Side-chain replacements in a minibinder against a TPM domain-containing protein

The target was a TPM domain-containing protein from Schleiferiaceae.

Target sequence: MLSDFLTSEEIERIEKAIEEAECVTSGEIRIHITSKHDYDDILLAAVDKFAELGMDNTQEHNGVLIFICPARKEFAIIGDEGINRLVGQDFWDATRDVMLAEFKKGLFANGIIKGVKQAGESLAKFFPGKKSSVNELPNHISYD

Starting binder sequence: QRLRIAILVPRSDPRRRERLREALRRRAAEAEARGGRLEVLIIPVDDDERSARERAAREGMSLVRVFGWDDDQ

Predicted complex (target, then binder):
């Protein structure tokens, strides 16, 4: 186990939070955490990862990637087109704000968990969870 | 293999927009070389991003935003 920024226990808590969010929404929420810090612009890395993970390949186009670079104190949120058709600015702002509030305190795992829960609750309004919903995308959390 | 993505960048940062435009042009060319397609729309935004999000929705695009923070004292 070994993110430079998360303990094994914290990773388990985050994975649990994603599982719980995906019980209430059919939206697919994924976290990527990078230990790299020499990016020209993390936006480019986030777009590359979104494509690599196939985040635009769910049936409802309801994938969300949260790409986090702790060393640069930056993160990106990418939502597929199905989300953008239905949500307003409140979705993006609420998720951003709960994460920023915790990150500013140095509470990295808490920020991720709150962001996931906020995104899941917001997505549930438009993409309610179903028992037949299966993960269409790779692992909940990826690292490089 | 098709990705269509709208990228919201602060209007106050024109150098970032120019660097991103060039880097994304290269990525689009690489995607086509691999038989894929990457379409990118860079939208300058202010505090209110509503019109940019509505444009991305009309175009059927994924949407990306980047945020940063400073630690509390």
């Amino acid at each position: 186990m070994l993110s430079d920024f998360l303990t094994s226990e914290e990773i388990e808590r985050i994975e649990k939070a994603i599982e719980e969010a995906e019980c209430v929404t059919s939206g697919e929420i994924r976290i990527h955490i990078t230990s790299k810090h020499d990016y020209d612009d993390i936006l480019l890395a986030a777009v590359d990862k979104f494509a690599e993970l196939g985040m635009d390949n769910t049936q409802e186009h309801n994938g969300v990637l949260i790409f986090i670079c702790p060393a640069r104190k930056e993160f990106a949120i990418i939502g597929d087109e199905g989300i953008n058709r239905l949500v307003g600015q409140d979705f993006w702002d609420a998720t951003r704000d709960v994460m920023l509030a915790e990150f500013k305190k140095g509470l990295f795992a808490n920020g991720i968990i709150k962001g996931v829960k906020q995104a899941g609750e917001s997505l549930a309004k438009f993409f309610p969870g179903k028992k037949s919903s299966v993960n269409e995308l790779p692992n909940h959390i990826s690292y490089d | 293999q098709r990705l269509r993505i709208a990228i919201l960048v602060p209007r106050s940062d024109p150098r970032r927009r120019e660097r991103l435009r060039e880097a994304l042009r290269r990525r689009a060319a690489e995607a086509e070389a691999r038989g894929g397609r990457l379409e990118v729309l860079i939208i300058p935004v202010d505090d209110d991003e509503r019109s940019a999000r509505e444009r991305a929705a009309r175009e059927g695009m994924s949407l990306v935003r980047v945020f940063g923070w400073d630690d509390d004292q």

All structures and effects on binding described here were computed, not measured.

The first variant combined S62L and L63Q in the binder's third strand. Ser62 had hydrogen-bonded to target Asp80, while Leu63 had paired its backbone with target Gly79 and rested on Asn84. The result was a far poorer predicted binder and was discarded. Leu62 lay against target Phe50, Ile78 and Asp80, but Gln63 lost the backbone pairing and only grazed the target. That loosening of the strand may explain the drop, though neither replacement can be singled out.

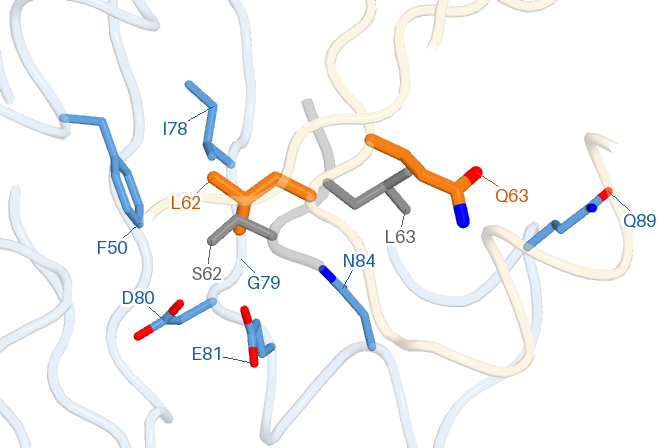
S62L and L63Q near target Phe50, Gly79, Asp80 and Asn84, with old side chains gray, new ones orange and target residues blue. Only one of the repeated predictions is pictured each time, with dashes for its possible hydrogen bonds; a bond that most other predictions lack is treated as absent in the text.

Next came R27Y with R65V. In the binder's first helix, Arg27 had touched target Leu44 and formed a salt bridge with Asp48; in the third strand, Arg65 had paired its backbone with target Ile77. Together the replacements were predicted to destabilize the complex greatly, so the starting design stayed. Val65 kept the pairing and reached target Trp92, whereas Tyr27 retained only Leu44. The missing salt bridge is a plausible cause, although binder Asp72 also lost its backbone bond to target Lys104.

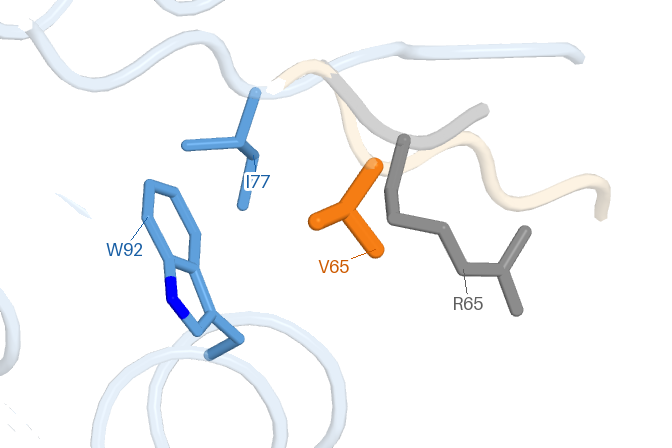
R65V beside target Ile77 and Trp92.

R53Y changed an arginine in the binder's second helix that had leaned on target Gln89. This variant was a better predicted binder and became the best design so far. Tyr53 covered target Gly88 as well as Gln89, and binder Arg65 gained a hydrogen bond to the Gln89 backbone. Glycine leaves the backbone exposed, which probably suits a flat ring better than a flexible, charged chain.

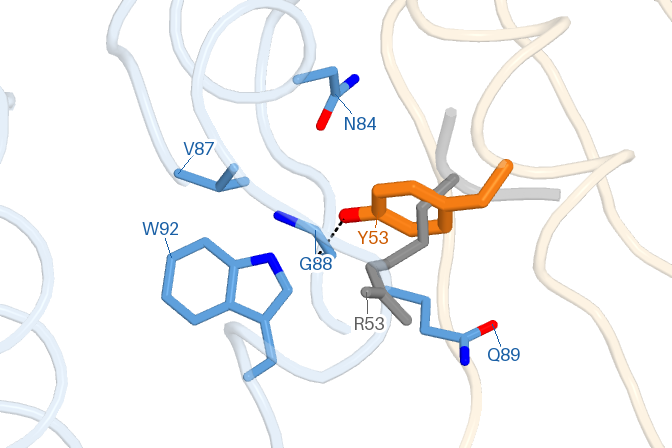
R53Y with target Gly88, Gln89 and Trp92.

R65Q was then made in that design. Besides its bonds to target Ile77 and Gln89, binder Arg65 sat close to the like-charged target Arg96. Predicted stability hardly moved, and arginine was kept. Gln65 preserved the backbone pairing with Ile77 but shed both the Gln89 bond and the repulsion, effects that may have cancelled.

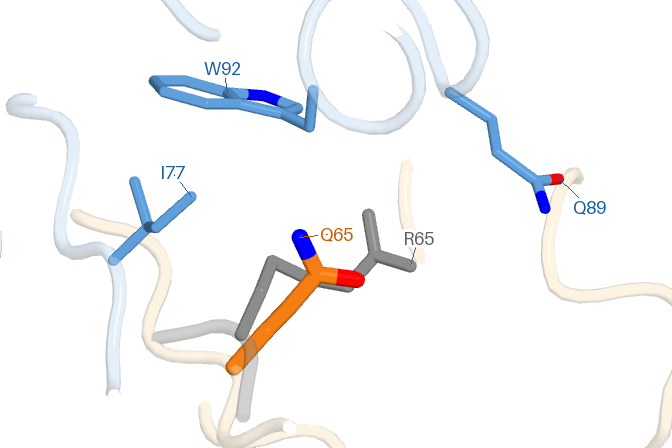
R65Q among target Ile77, Gln89 and Trp92.

Another variant joined Q1N with V66S. The binder's terminal Gln1 had hydrogen-bonded to target Asp56 and the Ala51 backbone, and Val66, in the third strand, had touched target Ile42 and Leu43. The pair was predicted to stabilize the complex, and both joined R53Y in the best design so far. Asn1 made no lasting contact and Ser66 kept only Leu43, while binder Tyr53 now reached target Trp92. These mostly reduced contacts do not explain the gain, and neither replacement was tested alone.

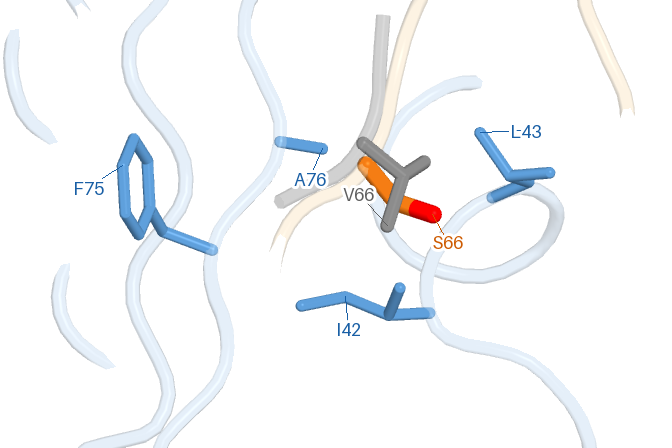
V66S near target Ile42, Leu43, Phe75 and Ala76.

In the binder's second helix, R50K altered a residue whose backbone hydrogen-bonded to target Gln89. Predicted binding was about the same, and the replacement was not adopted. Lys50 made the same bond, as one might expect of a backbone contact, although neighboring binder Glu49 lost its own bond to Gln89.

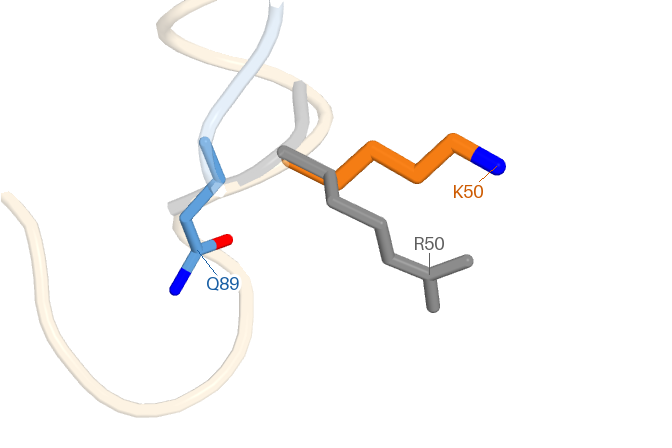
R50K next to target Gln89.

S62A removed the hydroxyl from binder Ser62, the hydrogen-bonding partner of target Asp80. This neither stabilized nor destabilized the modelled complex appreciably, so serine remained. Ala62 nestled against target Phe50 and Asp80, suggesting that the hydrogen bond was dispensable when the side chain stayed small.

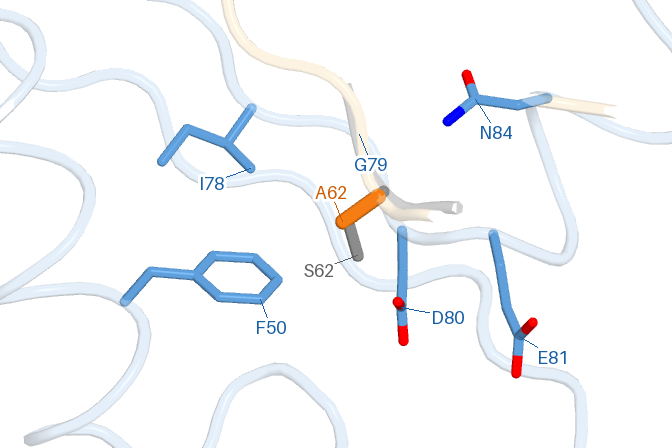
S62A with target Phe50, Ile78 and Asp80.

S62Y put a large aromatic residue at that same binder position beside target Asp80. It gave a poorer predicted binder and was dropped. Tyr62 still hydrogen-bonded to Asp80, added a bond to the target's Asp56 backbone and touched Phe50. Despite these additions, the ring may have been too bulky for a site that accepted serine and alanine.

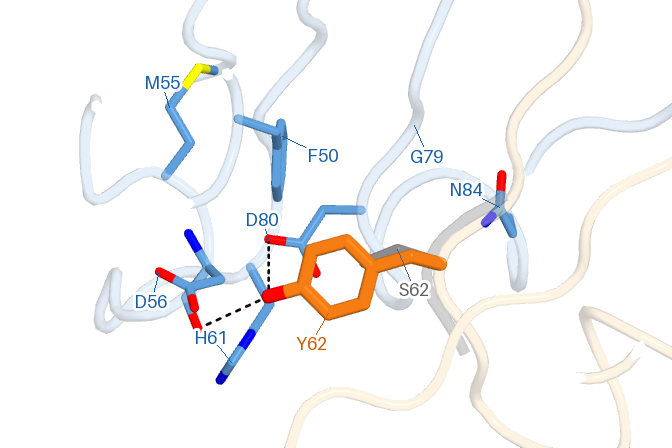
S62Y among target Phe50, Asp56 and Asp80.

Further along the strand, F67W enlarged a binder residue that paired its backbone with target Phe75 and lay against Phe75, Ile77 and Arg96. The complex was predicted to be about as stable as before, and phenylalanine stayed. Trp67 reproduced those contacts, so this patch apparently accommodated either ring without rewarding the larger one.

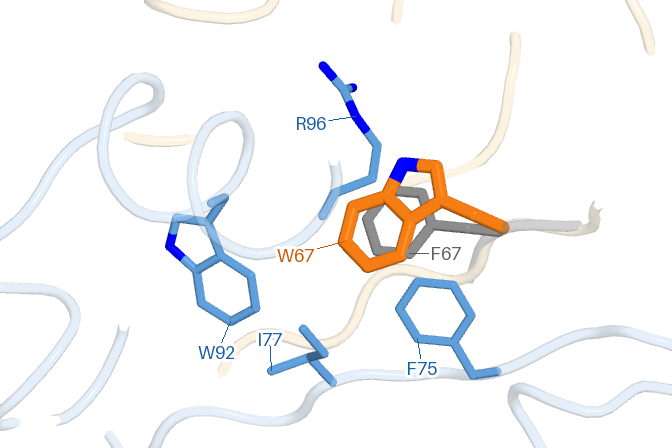
F67W with target Phe75, Ile77, Trp92 and Arg96.

F67W was also tried alongside R26E, which reversed a charge in the binder's first helix where Arg26 had no regular target partner. Again predicted binding was essentially unchanged, and neither replacement was kept. Glu26 likewise stayed clear of the target, which probably made its charge unimportant, and Trp67 behaved as before.

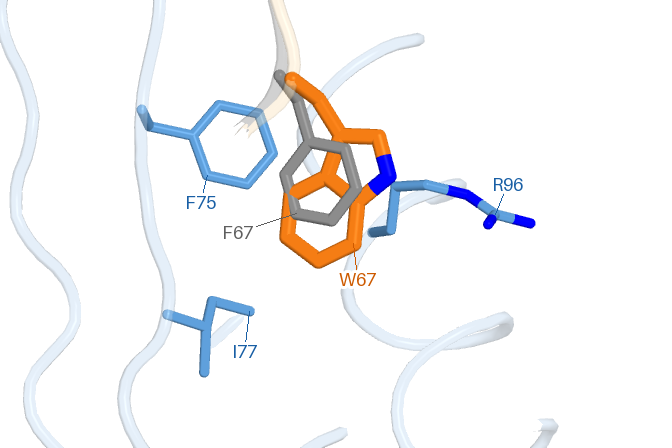
F67W against target Phe75, Ile77 and Arg96.

E49N and S66I were introduced together. Binder Glu49 had a backbone bond to target Gln89 and lay near the like-charged Asp93, while binder Ser66 touched target Leu43. The combination was predicted to destabilize the complex and was set aside. Asn49 kept the bond without the repulsion, and Ile66 touched target Ile42 and Leu43, as valine had. These contacts do not account for the decline. A preference for a small residue at position 66 would fit this and the V66S result, but both involved a second replacement.

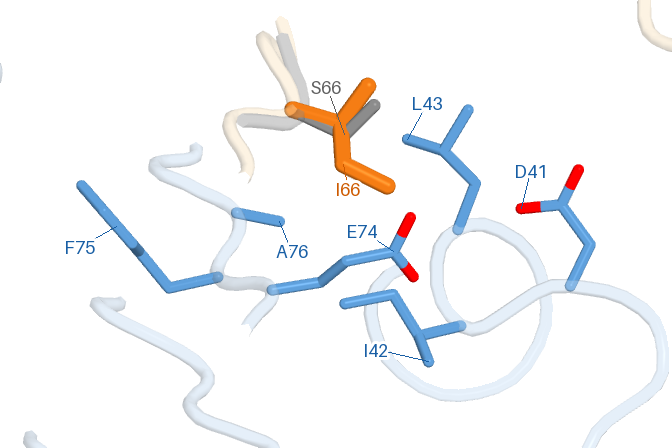
S66I near target Ile42, Leu43 and Ala76.

Y53R with G68Y restored the binder's original arginine and added a ring to its third strand. Tyr53 had covered target Gly88, Gln89 and Trp92, whereas Gly68 had only brushed target Lys73, Glu74 and Leu100. A poorer predicted binder resulted, and neither was carried forward. Arg53 held only Gln89, and Tyr68 lay against Lys73. Losing the ring at position 53 probably contributed, given the earlier R53Y result, but the effect of Tyr68 is unresolved.

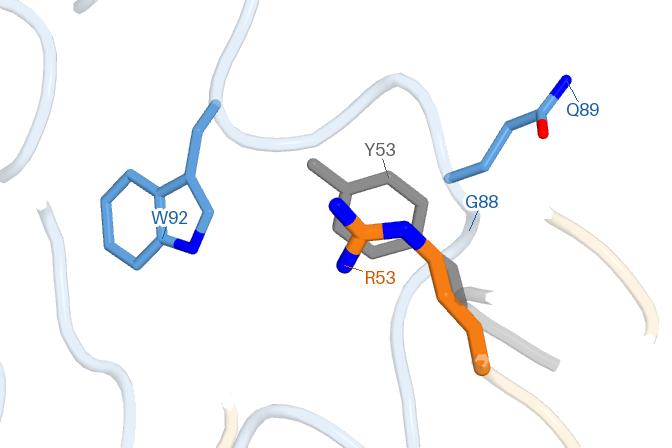
Y53R beside target Gly88, Gln89 and Trp92.

L63Y replaced the binder leucine whose backbone paired with target Gly79. It was predicted to destabilize the complex severely, and leucine was retained. Tyr63 kept the pairing and touched target Asn84, but binder Glu49 and Arg50 both lost their backbone bonds to target Gln89. The ring may have nudged the binder's second helix out of place.

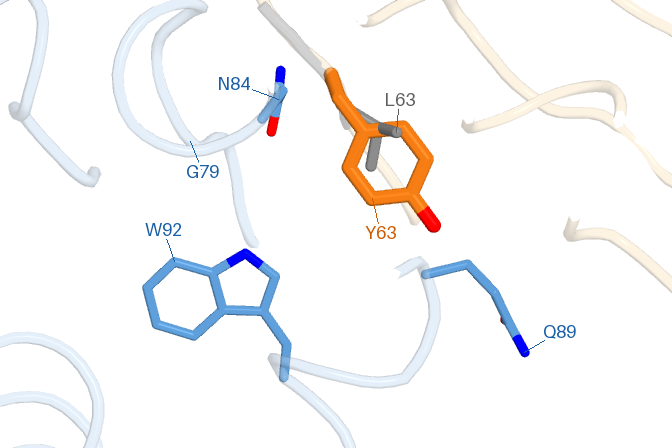
L63Y with target Gly79, Asn84, Gln89 and Trp92.

In the loop before the binder's third strand, M61R changed a residue whose backbone hydrogen-bonded to target Asn84. The variant was a comparable predicted binder and was not taken up. Arg61 kept that bond and formed no salt bridge, so the side chain seemed to matter little.

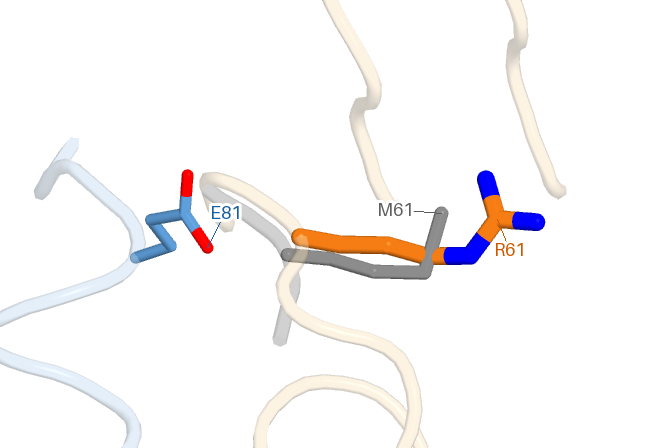
M61R near target Glu81.

L3M concerned the binder's first strand, where Leu3 rested on target Phe50 and Asp56. Predicted stability stayed level, leaving leucine in place. Met3 kept these contacts and added target Ala51; the similarly sized hydrophobic side chains probably did much the same job.

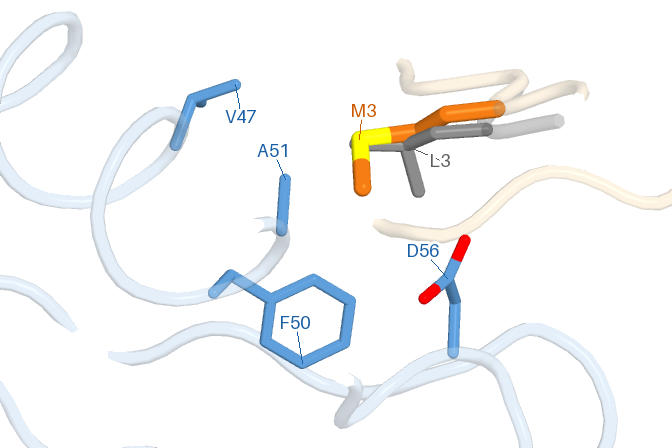
L3M with target Phe50, Ala51 and Asp56.

L63I shifted the branch point of the binder side chain opposite target Gly79. This made no real difference to predicted binding and was not retained. Ile63 preserved the backbone pairing and touched target Asn84 without costing the second helix its bonds to Gln89. A medium aliphatic residue thus seemed to fit where tyrosine had not.

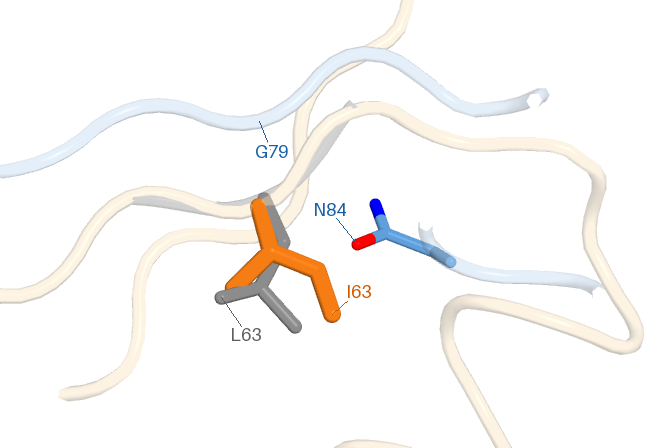
L63I beside target Gly79 and Asn84.

The best design overall carried Q1N, R53Y and V66S. It was a far better predicted binder than the starting design, with a confidently modelled interface.

Final binder sequence: NRLRIAILVPRSDPRRRERLREALRRRAAEAEARGGRLEVLIIPVDDDERSAYERAAREGMSLVRSFGWDDDQ

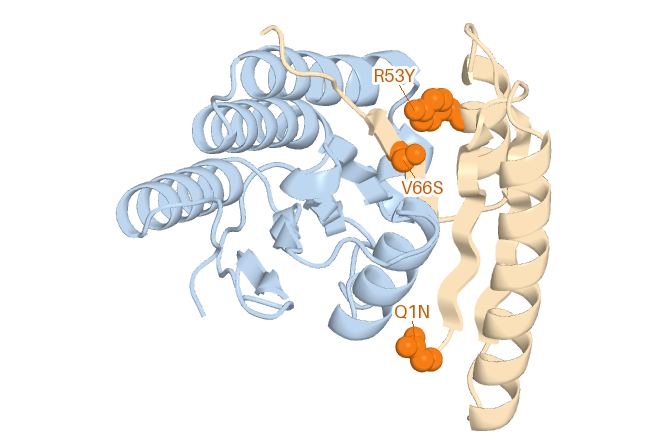
The final complex, with the target pale blue, the binder pale orange and side chains that differ from the start as orange spheres.

For this target, the predictions favor a binder that lays a strand along the target's own, pairing the backbones of binder positions 63, 65, 67 and 69 with target Gly79, Ile77, Phe75 and Lys73. They favor small residues at 62 and perhaps 66, leucine or isoleucine at 63, and phenylalanine or tryptophan at 67. The clearest single gain came from tyrosine at 53, which ended up over target Gly88, Gln89 and Trp92.

Other contacts persisted without being tested individually. Binder Ile7, Leu20, Leu24 and Val64 covered the hydrophobic patch around target Leu43 and Leu44, flanked by salt bridges from binder Arg16 and Arg27 to target Asp41 and Asp48. Binder Trp69 lay against target Phe75, Leu100 and Phe103, and binder Asp71 formed a salt bridge with target Lys73.

The predictions argue against tyrosine at binder position 62 and especially at 63 and, less certainly, against losing the Gly79 pairing or the Asp48 salt bridge. Extra contacts alone were no reliable guide to better predicted binding.